# A helix and a strand against an M24 family metallopeptidase

The starting design is an 82-residue minibinder that lays a helix and a long strand against an M24 family metallopeptidase from an Anaerolineae bacterium.

Target sequence: MDWGCIVDGYSSDITRTFAVGEIDAESRRMYETVKLANEQGVCASGPDVLCEAVDTAARDVIDDSGYGEYFIHRTGHGLGIEGHEPPSMMQGNTEPLRPGNLFTVEPGIYIPGKGGVRIEDDIYITETGYRCLTSFTRELITVG

Starting design: QDYDAEEELYEVEQRLMSKVIKILEEAYNKGLDEEDIVEAAEELLEESDFFGSGSVEVLFGKNGGFLFNVSLSFAVRFFVSR

Predicted starting complex, target first:
């Protein structure tokens, strides 16, 4: 009987945005907006929270900044052995999060001809809250 | 056990992201264009010893500095398999 063997963990996703050279003030504002949206989505996560509420938390930050029309995708998706599994952090998904759920928070702003920012972290739901599994700094690293 | 998986993830993140940062820095110092920078970073990620994949995108180009998006996907062993 070997159905009890543990399958390798999950497919981890992490995205960070870097600056190369000097970027202008609007690009910095885009970055800080996405960073805050990521933080708000992560901090909204927890057991019994509706998946759409995670999306609302991140999306409200970007909407309030005036960049809402450029946040063109869901806030996140489920992670498993294959990437891009349920549950999706998006408007209309009223399923509550449960302990053991694992998903991304990855808001982004994409302005044609100007640039884009995406910051992505992996969130695991515990009995009492959440854990952010990805840990690379969210501070803007500038090269050059 | 959870600690072990998180430490493994942390080390992979730091190692791979640090390598990408070095490639971006070298390319900037050599005056390489965005396409050459993306190619160099992707080649480094392909050559790295990790179980997964990575990509680098230019999300902003032209006129001064650039924003680069680096996404990594890789298997994390012995964690959250429940």
């Amino acid at each position: 009987m070997d159905w009890g063997c543990i399958v390798d963990g999950y497919s981890s996703d992490i995205t960070r945005t870097f600056a190369v050279g000097e970027i202008d003030a609007e690009s910095r504002r885009m970055y800080e907006t996405v960073k805050l949206a990521n933080e708000q989505g992560v901090c909204a996560s927890g057991p019994d929270v509706l998946c759409e509420a995670v999306d609302t938390a991140a999306r409200d930050v970007i909407d309030d900044s005036g960049y809402g029309e450029y946040f063109i995708h869901r806030t996140g998706h489920g992670l498993g052995i294959e990437g891009h599994e349920p549950p999706s952090m998006m408007q209309g998904n009223t399923e509550p999060l449960r302990p053991g759920n694992l998903f991304t928070v990855e808001p982004g702003i994409y302005i044609p001809g100007k640039g884009g920012v995406r910051i992505e972290d992996d969130i695991y739901i515990t009995e009492t809250g959440y854990r952010c599994l990805t840990s690379f700094t969210r501070e803007l690293i500038t090269v050059g | 056990q959870d600690y072990d998986a998180e430490e493994e993830l942390y080390e992979v993140e730091q190692r791979l992201m640090s390598k990408v940062i070095k490639i971006l820095e070298e390319a900037y110092n050599k005056g390489l264009d965005e396409e050459d920078i993306v190619e160099a970073a992707e080649e480094l990620l392909e050559e790295s010893d990790f179980f997964g994949s990575g990509s680098v995108e230019v999300l902003f180009g032209k006129n001064g500095g650039f924003l680069f998006n680096v996404s990594l996907s890789f298997a994390v062993r012995f964690f959250v398999s429940r």

The binder's strand pairs with a target strand, with backbone hydrogen bonds running from binder F66 to V76 and from target V20 back to Y10. Alongside it, the binder's first helix covers target I14, F18, V20 and the L133 to F136 loop, while binder L59 and F60 reach target G116 and G115. Every structure and binding outcome here comes from computation, not from experiment.

## The hydrophobic patch, strand end and binder loop

The first candidate is L24I + L67I. Binder L24, on the helix, rests against target F18, V20 and V143, and L67, on the strand, against target T17, A19 and I23. Predicted binding is about the same, so both leucines stay. I24 only grazes target V20 and I67 keeps just T17, while binder I21 picks up target F136. The lost contacts may matter little, or the gain may offset them.

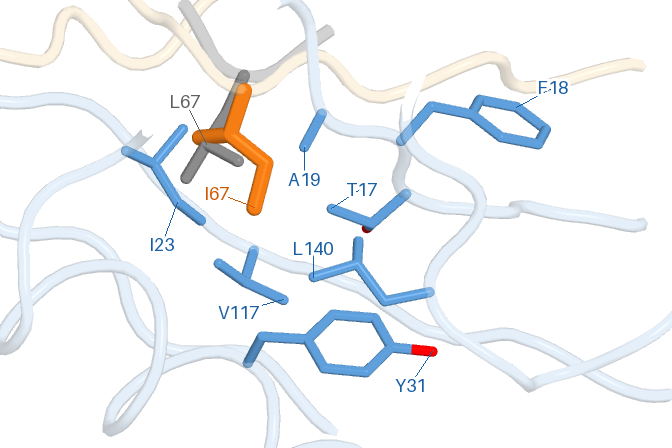
L67I near target T17, A19 and I23, with the old side chain in gray, the new one in orange and target residues in blue. Only one of the repeated predictions is pictured each time, with dashes for its possible hydrogen bonds; the text follows the consensus of the predictions, so the two can differ.

F79L replaces a ring near the end of the binder's strand that has no lasting hold on the target. The candidate is predicted to bind much as before and is set aside. The leucine brushes target W3, G4 and C5, and binder F60 gains a backbone hydrogen bond to target G115, apparently to little effect.

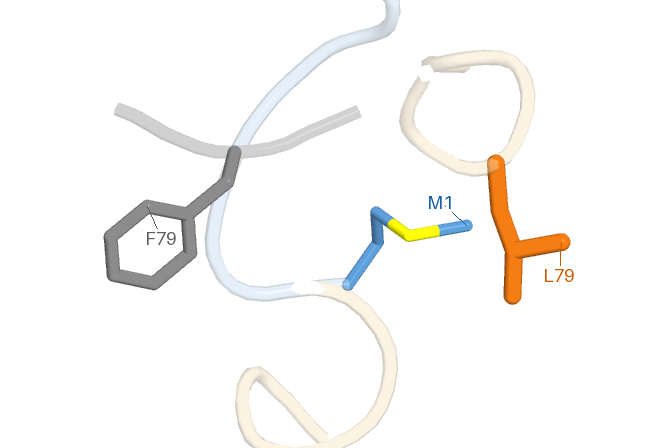
F79L near target M1, with the old binder laid onto the new pose.

L59M changes a binder loop residue that lies against target G116. This candidate is predicted to bind better and becomes the best design so far. The methionine keeps G116 and also reaches target Y110. Its longer, unbranched side chain probably spans the gap to that ring more easily, and a thioether sits comfortably against an aromatic.

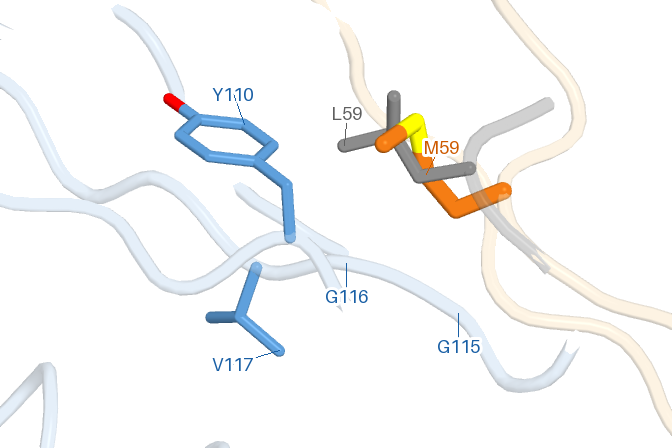
L59M beside target Y110, G115, G116 and V117.

## The helix glutamates and the far end of the strand

E6K + E13A alters two acids on the binder's helix. E6 forms a salt bridge with target R131 and touches L133. E13 lies against target I14, T134 and S135, hydrogen bonding to S135 and to the backbone of S135 and F136.

The pair is predicted to bind worse and is dropped. K6 now touches target Y10, and A13 hardly reaches target I14. Binder E7 takes over the salt bridge and binder Y10 gains a hydrogen bond to target D122, but binder L9 leaves target L133. Losing E13's hydrogen bonds is a plausible cost, though this candidate cannot separate the swaps.

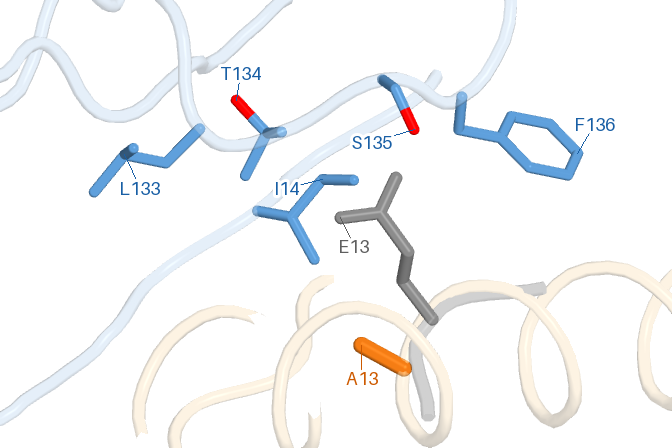
E13A beside target I14 and the L133 to F136 loop.

In F60P + F79Y, the binder gives up a loop phenylalanine that now touches target G113 and K114, and adds a hydroxyl to the strand ring lying on target W3 and G4. Predicted binding holds level, and neither swap is kept. P60 makes a backbone hydrogen bond with target G115. Y79 touches target G4 and I6 and hydrogen bonds to the G4 backbone and to R131. Contacts at these edges seem to trade for one another with little net change.

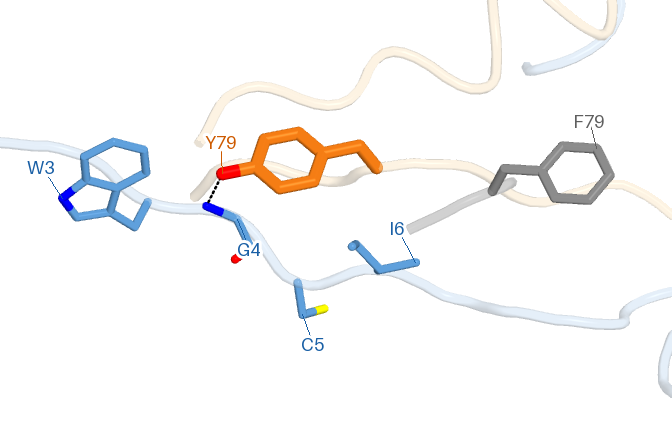
F79Y near target W3, G4, C5 and I6, with the old binder laid onto the new pose.

E13K, on its own, reverses the charge of the binder residue bonded to target S135 and F136. The candidate is predicted to bind far worse and is discarded. The lysine leaves that loop for a hydrogen bond with target S12, and new backbone pairing at binder F78 and V80 does not make up for it. A carboxylate accepts hydrogen bonds from backbone amides and serine hydroxyls, whereas lysine's amino group donates them, so it probably has nothing to offer this loop.

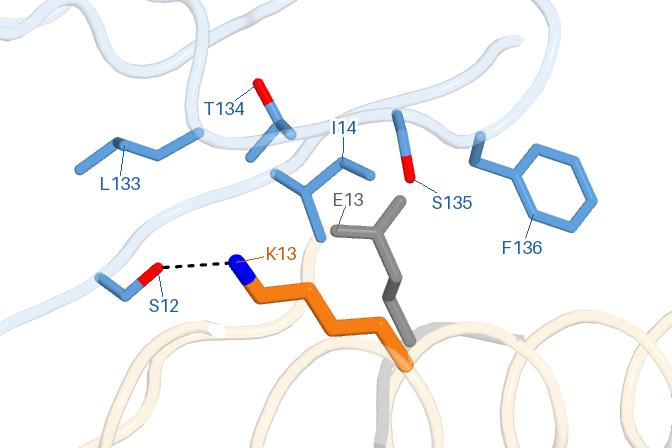
E13K with target S12, I14 and the L133 to F136 loop.

## The paired strand and the helix beside it

F74H + R82W changes binder F74, which pairs with target S12 through its backbone and also rests against it, and the terminal R82, which touches target M1. Together they are predicted to bind worse, so neither is retained. H74 keeps the backbone pairing but loses the close packing, and W82 finds no regular partner. A smaller, more polar ring may fill position 74 poorly, but the tryptophan could share the blame.

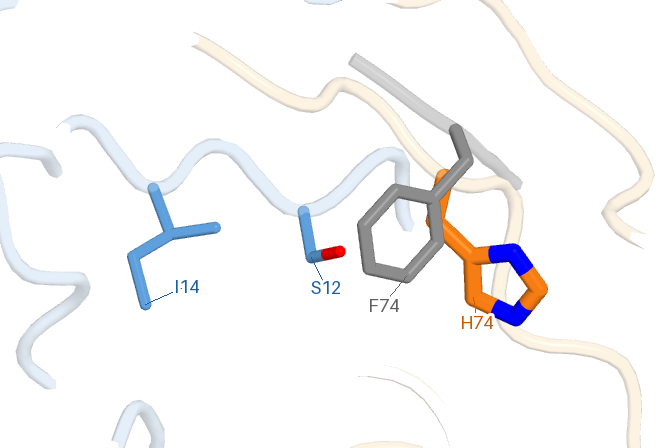
F74H beside target S12 and I14.

Next comes L24K + V70T. Binder L24 touches target F18 and V20, while V70 pairs with the backbone of target R16 and leans on F18. This candidate is predicted to bind far worse and is dropped. The modelled complex is too uncertain to read contacts from. Both swaps bring polar groups to the greasy patch around target F18, where shedding their water would be costly. That is a reasonable guess at the cause, without telling us which swap matters more.

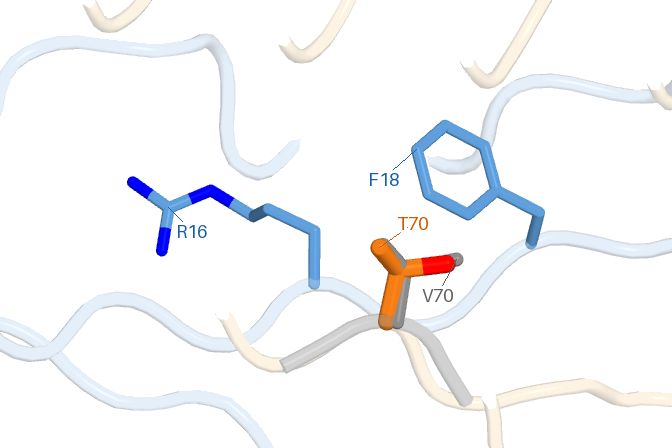
V70T beside target R16 and F18.

D2I + F68V replaces an aspartate at the start of the binder's helix, which makes no consistent contact, and a strand phenylalanine that pairs with target F18 and covers V20. The combination is predicted to bind better, and both swaps enter the best design so far.

I2 settles against target Y124 and L133. V68 keeps its backbone bond but no longer reaches target V20, and binder L24 loses target F18 and V20. Further along, binder F79 meets target V7, and binder V80 pairs with target I6. The new hydrophobic contact could help, as could valine's preference for strands, but neither swap is tested alone.

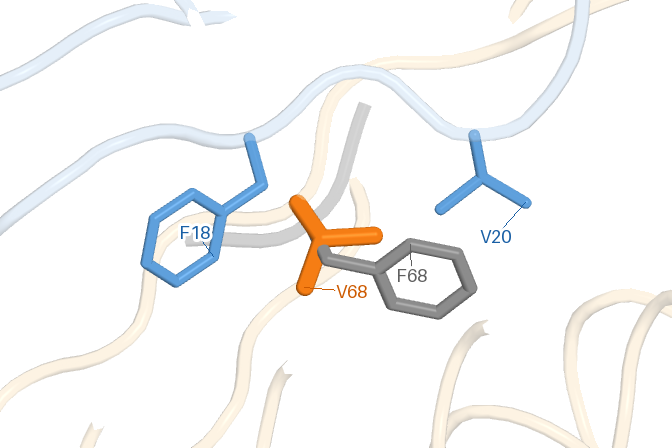
F68V beside target F18 and V20.

## The strand's polar face and tail

S73L puts a hydrophobic side chain where the binder's serine hydrogen bonds to target D13. Predicted binding is essentially unchanged, and the serine stays. The leucine simply lies against D13, which suggests that this hydrogen bond is worth little more than the packing that replaces it.

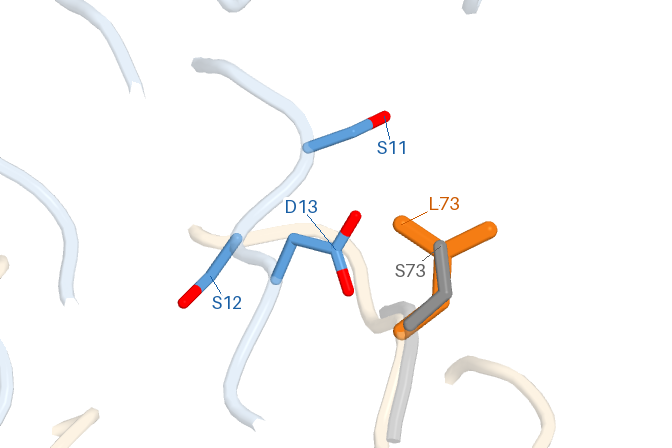
S73L beside target S11, S12 and D13.

R82Q removes the charge from the binder's terminal side chain, which now touches target I6. The candidate is predicted to bind about as well and is not kept. The glutamine has no stable contact, so the tip of the chain probably contributes little.

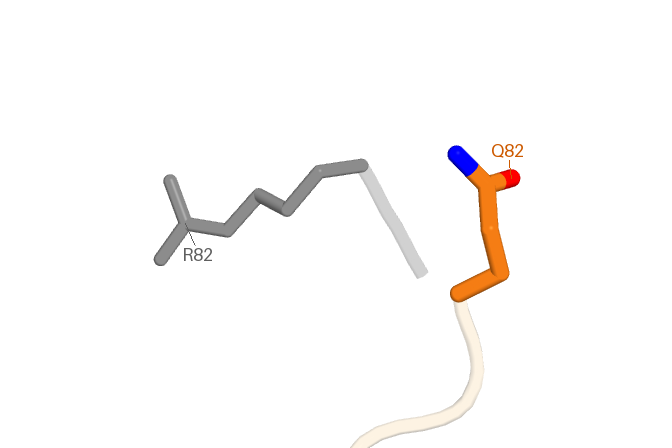
R82Q, with the old binder laid onto the new pose and no target residue close enough to draw.

F79Y returns as a single swap, with the binder's ring now against target C5 and V7. Predicted binding stays level, and F79 remains. Tyrosine touches the same residues and its hydroxyl finds no partner. Together with the earlier leucine and tyrosine, this suggests a tolerant position.

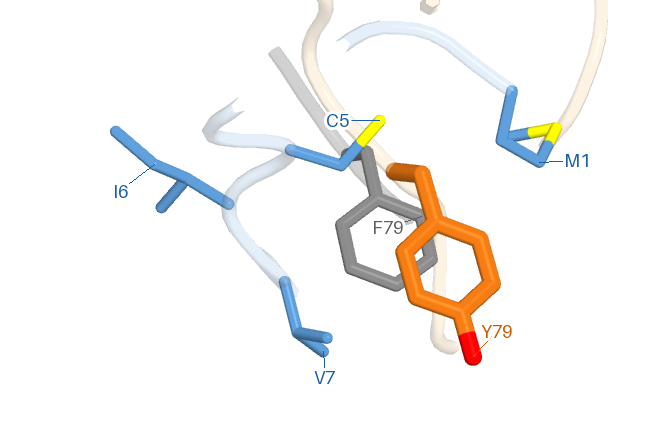
F79Y near target M1, C5, I6 and V7.

## The target's L133 to F136 loop and the binder's terminus

L9V shortens a binder helix residue that rests on target L133. This candidate is predicted to bind better and takes over as the best design so far. The valine touches target T134 instead, and binder E13, a turn along the helix, gains packing against target S135 and F136. The smaller side chain may let the helix sit closer to the loop.

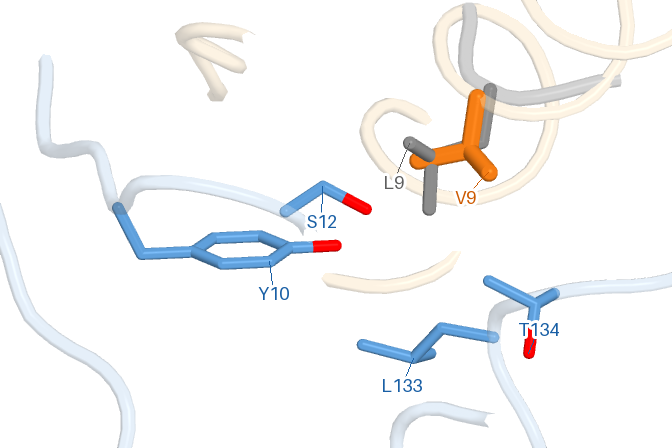
L9V among target Y10, S12, L133 and T134.

R82Q is tried on this background, where the binder's arginine touches target I6 and pairs with the backbone of G4. Predicted binding again hardly moves, and the arginine stays. Q82 loses both contacts, binder M59 slips off target Y110, and binder L67 gains target S27. The terminal contacts still look dispensable.

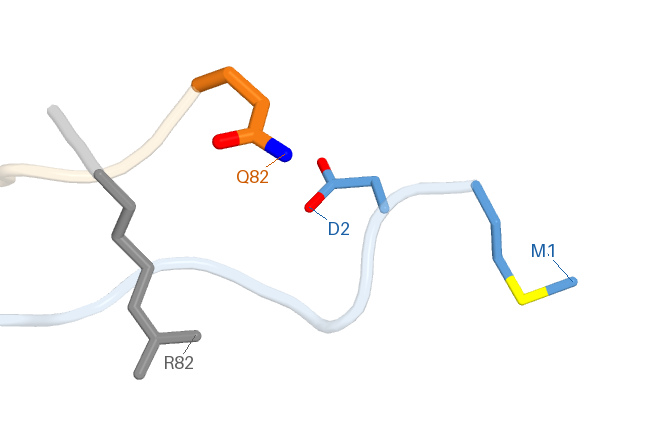
R82Q near target M1 and D2.

E13M offers an uncharged side chain of similar length in place of the binder glutamate, which touches target I14, T134, S135 and F136 and hydrogen bonds to the latter two. It is predicted to bind worse and is set aside. Methionine touches all the same residues but makes none of the hydrogen bonds, and binder I21 loses target F136. Filling the space appears not to be enough.

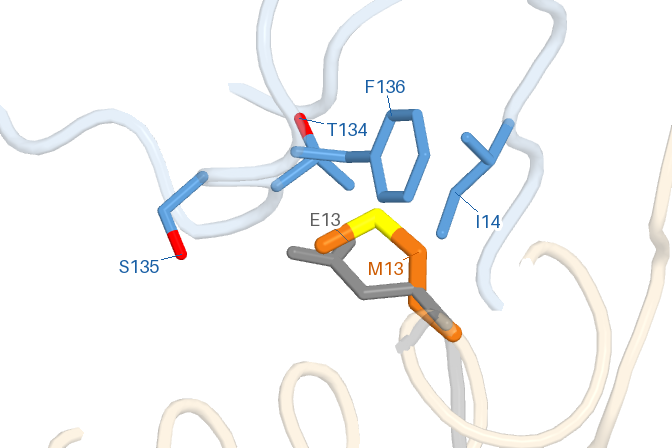
E13M beside target I14, T134, S135 and F136.

E13L puts a branched hydrophobe in the same place against the target loop. This candidate is also predicted to bind worse, so E13 remains. Leucine touches target I14, T134 and F136 without hydrogen bonding, while binder M17 loses target I14 and binder I21 loses target F136. Every replacement at position 13 gives up the bonds to this loop, which is the likeliest common cause.

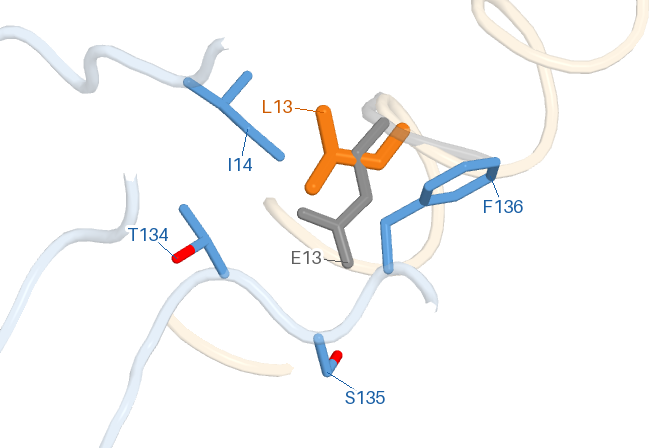
E13L beside target I14, T134, S135 and F136.

## What this target wants

The best design overall carries D2I + L9V + L59M + F68V. It is predicted to bind far better than the starting design, and its modelled interface is a confident one.

Final design: QIYDAEEEVYEVEQRLMSKVIKILEEAYNKGLDEEDIVEAAEELLEESDFFGSGSVEVMFGKNGGFLVNVSLSFAVRFFVSR

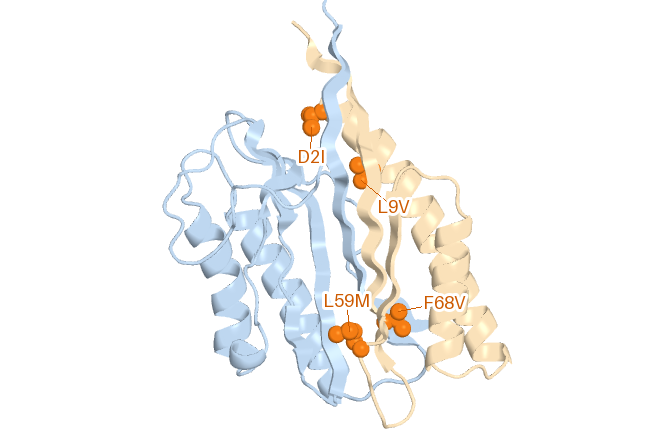
The final complex, with the target in pale blue, the binder in pale orange and the side chains that differ from the start as orange spheres.

The predictions favor a binder strand that pairs along the target from V20 back to G4, with a helix beside it. The clearest side-chain requirement is glutamate at binder position 13, accepting hydrogen bonds from target S135 and the loop backbone. Methionine and leucine fall short there, and lysine does far worse.

They also favor valine over leucine at binder position 9, against target T134, and methionine at 59, within reach of target Y110. Isoleucine at 2, on target Y124 and L133, and valine at 68 are supported only as a pair. Binder M17, I21 and V70 cover target F18 throughout the favored designs, although M17 and I21 are never varied.

The modelled results argue against making binder positions 24 and 70 polar together, and against combining H74 with W82. Keeping E6 opposite target R131 is prudent, though its value is never isolated. Binder positions 73, 79 and 82 accept leucine, leucine or tyrosine, and glutamine respectively, with no predicted gain in binding.